Researcher: The surface this nanobody covers, on an SRPBCC domain-containing protein from an Actinomycetes bacterium, is made of a helical stretch, neighbouring loops and a little strand.

The target is: MSTMEALPPIRKSITVDAPVATAFETFTRGMGSWWPAGSHSIHEGRVEEVVFDEKAGGRVFERTATGEEEDWADVLAWDPPNGFTLLWRVNPERGATEVEVRFTPQGEGTRVDLEHRGWDAIGDAEGRTGYDNGWDFVLRRYSEASTSE

The starting binder is: QVQLQESGGGLVQAGGSLRLSCAASERSISGYDVGWFRQGPGKEREFAAAIWWGGDRTYYADSVKGRFTISRDNDKNTVYLQMNSLKPDDTAVYYCAAGGGGLVGPSRREDDYDYWGQGTQVTVSS

Modelled complex:
Amino acid sequence: MSTMEALPPIRKSITVDAPVATAFETFTRGMGSWWPAGSHSIHEGRVEEVVFDEKAGGRVFERTATGEEEDWADVLAWDPPNGFTLLWRVNPERGATEVEVRFTPQGEGTRVDLEHRGWDAIGDAEGRTGYDNGWDFVLRRYSEASTSE
Amino acid sequence: QVQLQESGGGLVQAGGSLRLSCAASERSISGYDVGWFRQGPGKEREFAAAIWWGGDRTYYADSVKGRFTISRDNDKNTVYLQMNSLKPDDTAVYYCAAGGGGLVGPSRREDDYDYWGQGTQVTVSS
Repeated sequence: MSTMEALPPIRKSITVDAPVATAFETFTRGMGSWWPAGSHSIHEGRVEEVVFDEKAGGRVFERTATGEEEDWADVLAWDPPNGFTLLWRVNPERGATEVEVRFTPQGEGTRVDLEHRGWDAIGDAEGRTGYDNGWDFVLRRYSEASTSE
Repeated sequence: QVQLQESGGGLVQAGGSLRLSCAASERSISGYDVGWFRQGPGKEREFAAAIWWGGDRTYYADSVKGRFTISRDNDKNTVYLQMNSLKPDDTAVYYCAAGGGGLVGPSRREDDYDYWGQGTQVTVSS
């Protein structure tokens, strides 16, 4: 067995200038407004909306103007306005991972903590690297959307 | 951070082909999306093609779809743009760019790319 090489969770933390309930709603119900779905999606520029089904057992998915849907995740846990957990399944050949997002008051704003885990279980170091970079990018877009008021 | 250098540009007759290379250094391109953008004379820079960090998703601008093919070679830390059936309208400076990996697929938006090469000129004569 190789050394204690591990694929630890990806952990990101940002602060947004919005109350917890607003930060939560922007991340979830408002995902279509800040997620770069016209470019960061399975159907490219044909995507009309990104849908976050706001309940445990729901889905996160994209939909085209002609009604084609592609799943990104299942909602495993739903705890508004404090957080949620997703089973992330965008690329099933790589296996599924979990994304947990927590929202905590911090001053007049909100600290948003994201953990993307399960990399050891599926043995996907390349995927972990890609997602580590990708979350920095996506969370920057979310943060900009959260401060547009 | 990631340093990018384009090569393979030049003068070509309409109908001809060129292969552009985007060589990365200082860091592995693994885990980054790579896009090609182009700026024609007197025009705004526009998206041409992109490839996802995972390698199996690609996007193309409608104007190049079917003629251009983007690919990556992780062993050589390089991304390629094969351009076939070239037209005078393809004349432009071609830039490669790398950005944090898309969570679902790569981006068509230049604002989503953090690292840029200096560009290589492609000129297609009639």

Numbering runs sequentially along each chain, with no antibody scheme. What holds the pair together?

Modeller: The binder's CDR2 rests Trp53 against the target's helix around Gly130. In CDR3, Leu103 sits among the target's Trp35, Tyr131 and Trp135, and Val104 meets Trp72. Every structure and binding effect here is computed, so however plausible, none is a measurement.

Researcher: What's the verdict on G54W with Y59D?

Modeller: Favourable: predicted binding improves, and this candidate becomes the parent, the best design so far. Gly54 only grazes the target's Arg94, whereas Trp54 lies against Arg94, Trp119, Gly127 and Tyr131 and hydrogen-bonds to Asp124 and, through its backbone, Asn91. Asp59 loses the tyrosine's hydrogen bond to the target's Ser41. Filling space with an indole seems the likelier gain, though neither substitution is isolated.

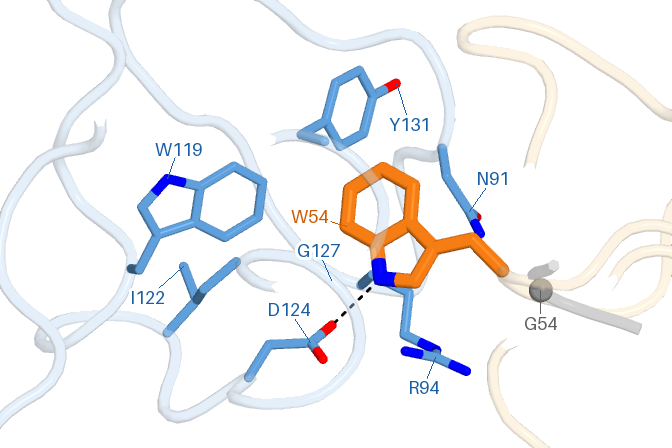
G54W near the target's Asn91, Arg94, Asp124 and Tyr131, with the old side chain gray, the new one orange and target residues blue. Dashes in these pictures mark polar contacts in a single prediction; the text counts only contacts that most of the models share.

Researcher: Should W53I with D112R be considered a downgrade from the parent?

Modeller: Yes, a steep predicted downgrade, with no reliable placement on the target. Trp53 covers the target's Glu126, Gly127, Gly130 and Tyr131. Glycines leave a flat patch of helix that probably suits a broad ring better than isoleucine. Asp112 makes only glancing contact in this parent, but reversing its charge could also contribute.

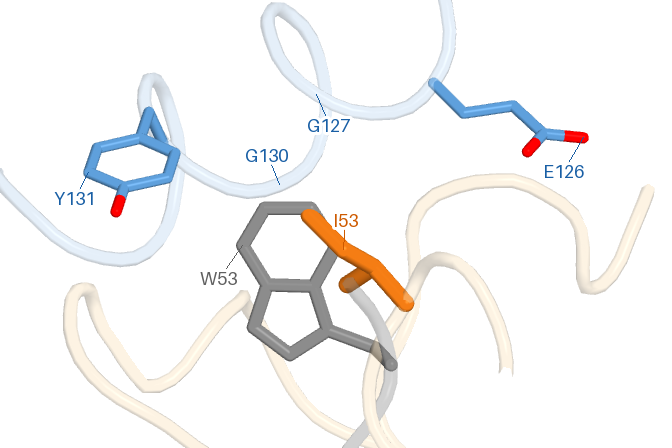
W53I beside the target's Glu126, Gly127, Gly130 and Tyr131.

Researcher: Suppose W52Y, G101S and R108K were introduced. What would happen to binding?

Modeller: It would probably weaken greatly, and the model finds no convincing pose. Trp52 leans on the target's Val90 and Asn91, Gly101 skims His40 and Gly134, and Arg108 touches Gly45. A smaller ring or a less flexible CDR3 might be responsible.

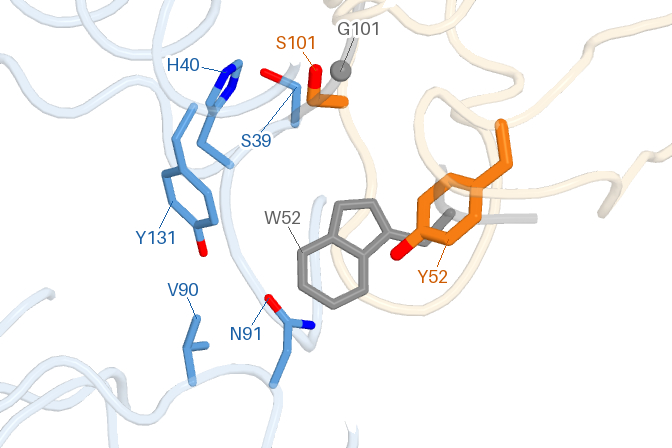
G101S and W52Y with the target's His40, Val90, Asn91 and Tyr131.

Researcher: Is it true that G102S, P106Y and R108K would leave binding unaffected?

Modeller: No, predicted binding drops sharply, leaving the pose uncertain. Gly102 and Pro106 only brush the target's loop around Ser39, and lysine keeps Arg108's charge. Lost contacts explain little, so I suspect the glycine and proline help shape CDR3.

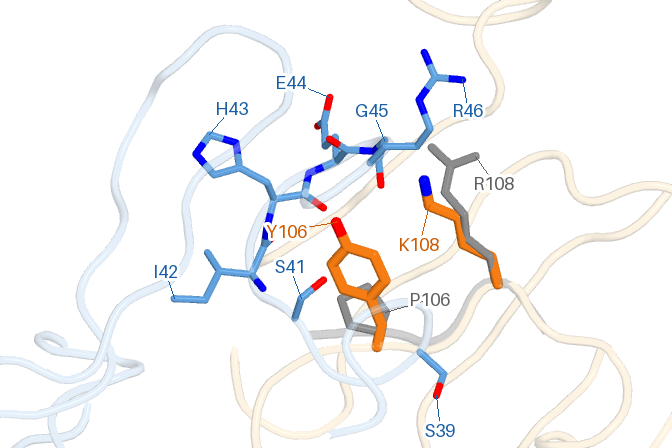
R108K and P106Y, laid onto the parent's pose, near the target's Ser39, Ser41, Glu44 and Gly45.

Researcher: Would a candidate with G102R, G105S and P106S outcompete the parent?

Modeller: No, it is expected to lose badly and has no dependable pose. All three original residues make only slight contact around the target's Ser39. Glycine permits unusual backbone angles and proline restricts them, so replacing all three may distort the turn carrying Leu103 and Val104.

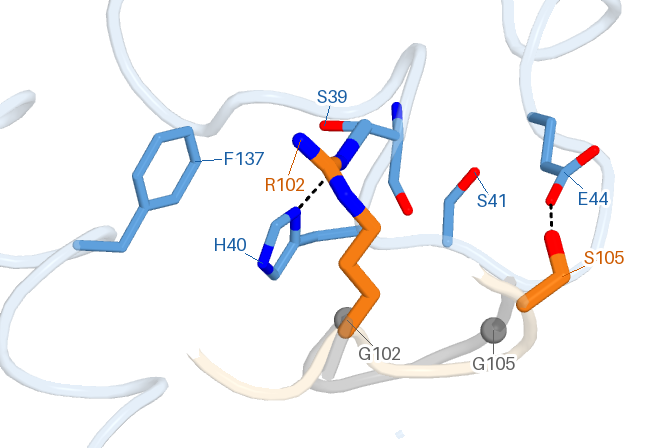
G102R and G105S near the target's Ser39, His40 and Ser41.

Researcher: What's the verdict on D33M, G100A and R109A?

Modeller: Favourable, with stronger predicted binding, so all three carry forward. Ala100 reaches the target's Asn133, where glycine had no steady contact. Ala109 gives up the arginine's contact with Ser39, and position 33 has no consistent target partner either way. The binder's Asp111 and Asp112 now engage the target's Arg141. CDR3 may be settling differently, but no single substitution can take the credit.

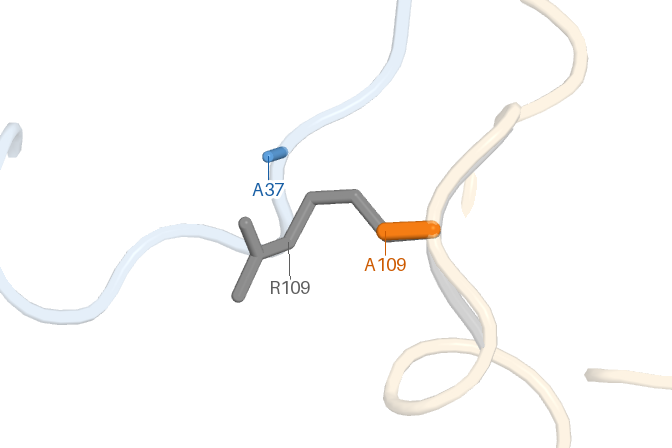
R109A near the target's Ala37, with the old binder laid onto the new pose.

Researcher: Would L103D with R108S count as a downgrade?

Modeller: Yes, a severe one in the prediction, with no trustworthy pose. Leu103 nestles among the target's Trp35, Tyr131, Gly134, Trp135 and Val138, where burying a carboxylate should be costly. Arg108 has no steady contact in this parent, making the leucine the likelier loss.

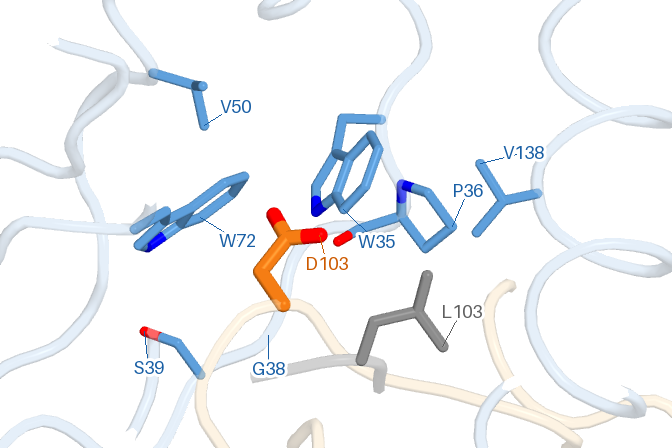
L103D, laid onto the parent's pose, near the target's Trp35, Trp72 and Val138.

Researcher: Suppose we introduce D59Y and G102V. What happens?

Modeller: Binding would probably weaken. Asp59 only grazes the target's His40, while the restored Tyr59 hydrogen-bonds to the backbone of Ser41 and Ile42, and Val102 gains contact with His40. These added contacts don't explain the decline; a branched residue at 102 might strain the loop.

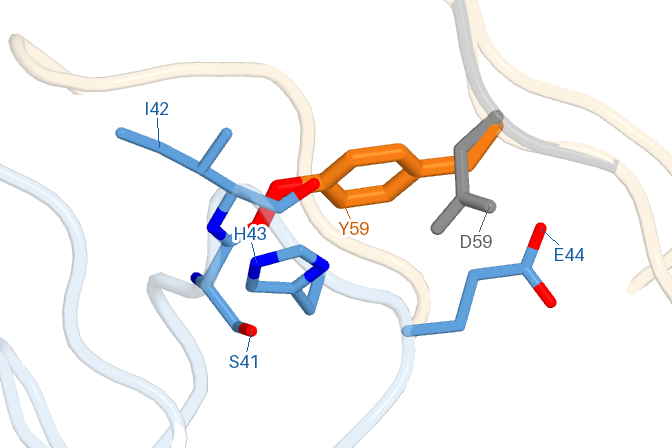
D59Y beside the target's Ser41, Ile42 and Glu44, with the old binder laid onto the new pose.

Researcher: Is it true that Y32S with V104P would make no difference?

Modeller: No, modelled binding falls steeply and the placement becomes unreliable. Val104 fits against the target's Ser39, Trp72, Trp88 and Val90. Proline is also nonpolar, but constrains the backbone and may spoil that fit. Tyr32 scarcely reaches the target's Asn133, though it could support the binder's own loops.

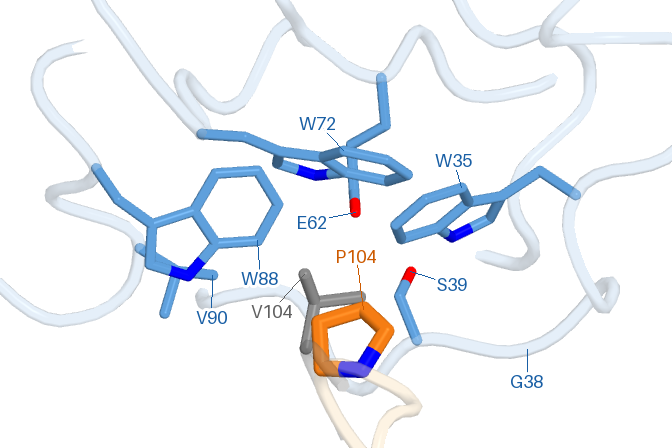
V104P, laid onto the parent's pose, near the target's Trp72, Trp88 and Val90.

Researcher: Would G105D, R108D and D111Y together outcompete the parent?

Modeller: No, that candidate plausibly loses by a wide margin, with no settled pose. Gly105 skims the target's Ser39 and His40, Arg108 has no steady partner, and Asp111's backbone hydrogen-bonds to Arg141. Tyrosine could keep a backbone bond, so altered loop shape or charge may matter more.

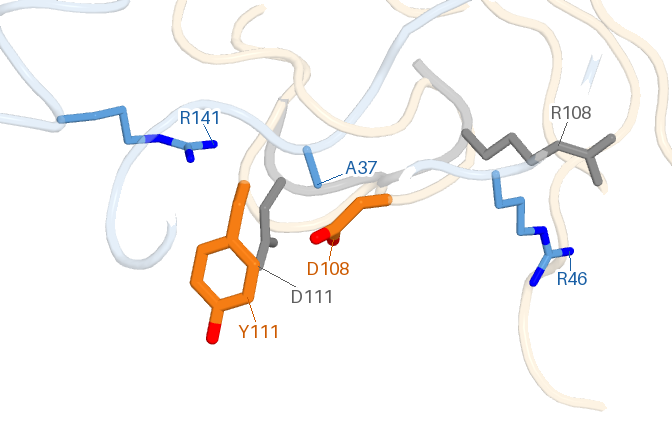
R108D and D111Y, laid onto the parent's pose, with the target's Ala37, Arg46 and Arg141.

Researcher: What's the verdict on G101P, L103I and D112N?

Modeller: Very unfavourable: predicted binding is far weaker and the pose is unresolved. Isoleucine branches closer to the backbone than Leu103 and may fit its aromatic pocket poorly. Asparagine lacks the charge for Asp112's salt bridge to the target's Arg141, and proline stiffens a position that just brushes Phe137. Any of these could be responsible.

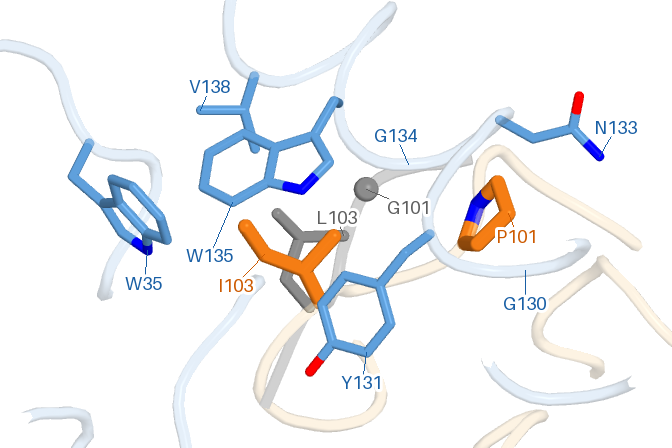
L103I and G101P near the target's Trp35, Tyr131, Trp135 and Val138.

Researcher: Should G101V, V104S and S107E be considered a downgrade?

Modeller: Yes, a large predicted downgrade, without a credible pose. Serine offers less nonpolar surface than Val104 to the target's Trp72 and Trp88. Glutamate may disrupt Ser107's hydrogen bond to the backbone of the target's Ala37, and valine adds bulk at the lightly contacting Gly101.

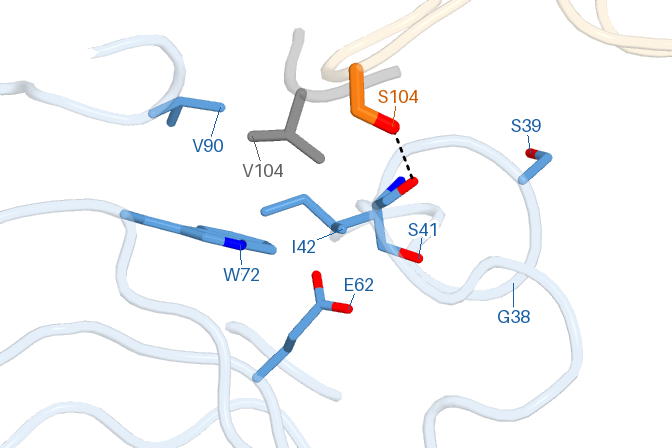
V104S near the target's Ser39, Trp72 and Val90.

Researcher: Suppose D56E and P106L go in. How does binding respond?

Modeller: It would probably weaken. Glu56 just reaches the target's Arg94, which Asp56 did not, and Leu106, like the proline, only brushes the loop around Ser39. The binder's Lys65 loses its salt bridge to the target's Glu44, perhaps reflecting a small shift in how the binder sits.

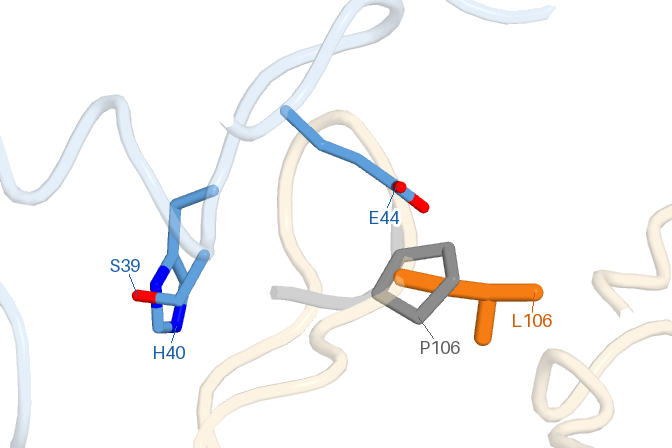
P106L near the target's Ser39, His40 and Glu44.

Researcher: Is it true that R108W with D114N would leave binding unaffected?

Modeller: No, predicted binding rises, and this candidate is the new parent. Where Arg108 had no steady contact, Trp108 lies against the target's Gly38, His40 and Arg46. Asn114, like the aspartate, only grazes Phe137. The ring covering that loop is a reasonable explanation, although the binder's Asp56 also gains a hydrogen bond to the target's Asn91.

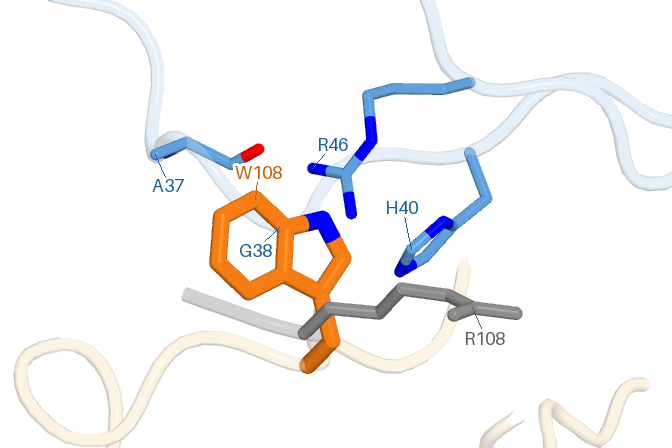
R108W beside the target's Ala37, Gly38, His40 and Arg46.

Researcher: Would G31Y, D111E and N114E outcompete that parent?

Modeller: Yes, plausibly they would, and all three are kept. Gly31 merely skimmed the target's helix, whereas Tyr31 rests on Glu126, Thr129 and Gly130. Glu114 has the reach and charge to form a salt bridge with the target's Arg140 while touching Phe137. Those gains may outweigh the backbone hydrogen bond to Arg141 lost at position 111.

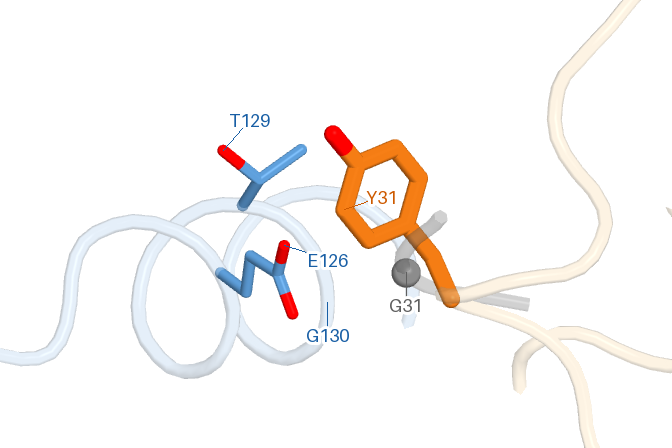
G31Y against the target's Glu126, Thr129 and Gly130.

Researcher: What's the verdict on G101Y with P106R?

Modeller: Strongly unfavourable in the prediction, with no clear pose. Gly101 lies close to the target's Pro36, Gly134, Phe137 and Val138, possibly leaving no room for a ring. Pro106 only skims Gly38 and Ser39, but arginine would remove its backbone constraint.

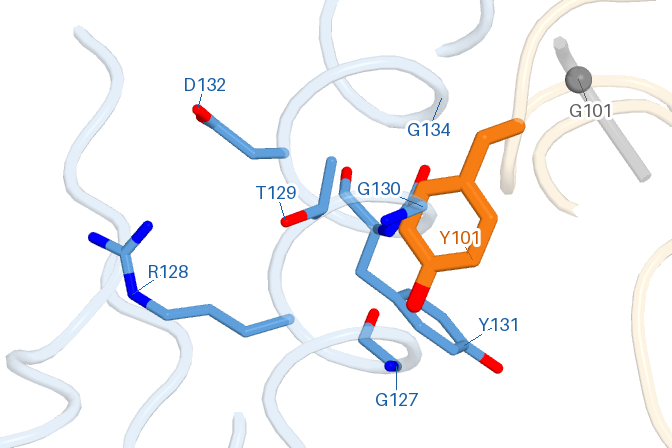
G101Y, laid onto the parent's pose, near the target's Gly130, Tyr131 and Gly134.

Researcher: Would W54S with W108S be a downgrade?

Modeller: Yes, a large predicted downgrade. Ser54 keeps only a slight touch on the target's Arg94, losing the tryptophan's broad contact and its hydrogen bonds to Asn91 and Asp124. Ser108 trades contact with Ala37 for a backbone hydrogen bond to Ser39. The loss at 54 looks greater, though both change together.

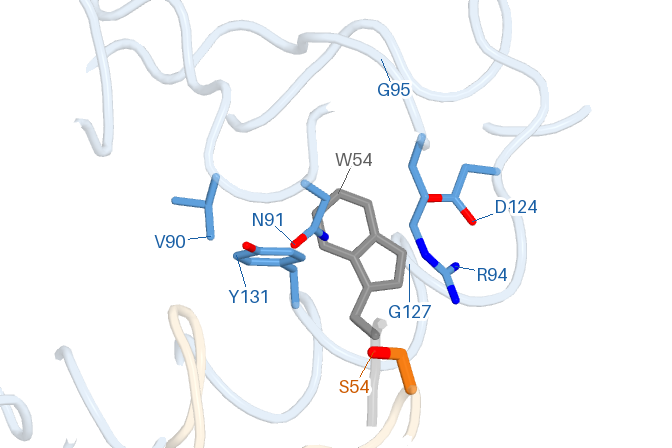
W54S near the target's Asn91, Arg94, Asp124 and Tyr131.

Researcher: Which design comes out best overall?

Modeller: The one carrying G31Y, D33M, G54W, Y59D, G100A, R108W, R109A, D111E and D114E. It is predicted to bind far better than the start, with a confidently modelled interface.

Its sequence is: QVQLQESGGGLVQAGGSLRLSCAASERSISYYMVGWFRQGPGKEREFAAAIWWWGDRTDYADSVKGRFTISRDNDKNTVYLQMNSLKPDDTAVYYCAAGAGGLVGPSWAEEDYEYWGQGTQVTVSS

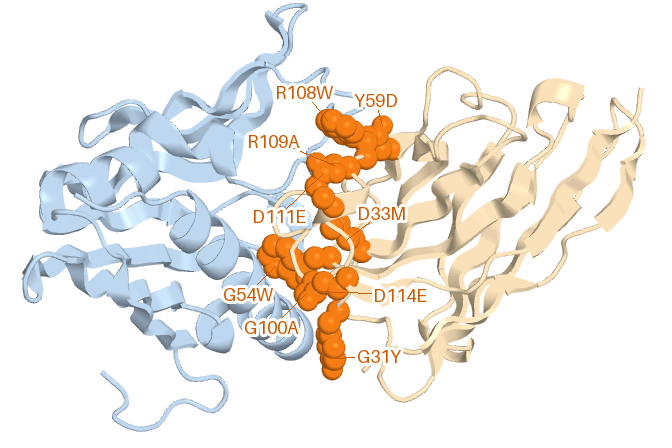
The whole final complex, with the target pale blue, the binder pale orange and side chains that differ from the start as orange spheres.

Researcher: So what does this target want from a binder?

Modeller: The predictions favour broad aromatic side chains at binder positions 31 and 52 to 54, covering the target's helix around Gly130 and the area around Asn91 and Asp124. They favour leucine at 103 and valine at 104 among the target's tryptophans. At the edges, they favour alanine at 100, tryptophan at 108, and acidic residues at 112 and 114 facing the target's Arg141 and Arg140.

They argue against shrinking the CDR2 tryptophans, putting polar residues at 103 or 104, or replacing Gly101, Gly102, Gly105 or Pro106, which probably shape CDR3. Every candidate combines substitutions, so these preferences for individual positions remain inferences.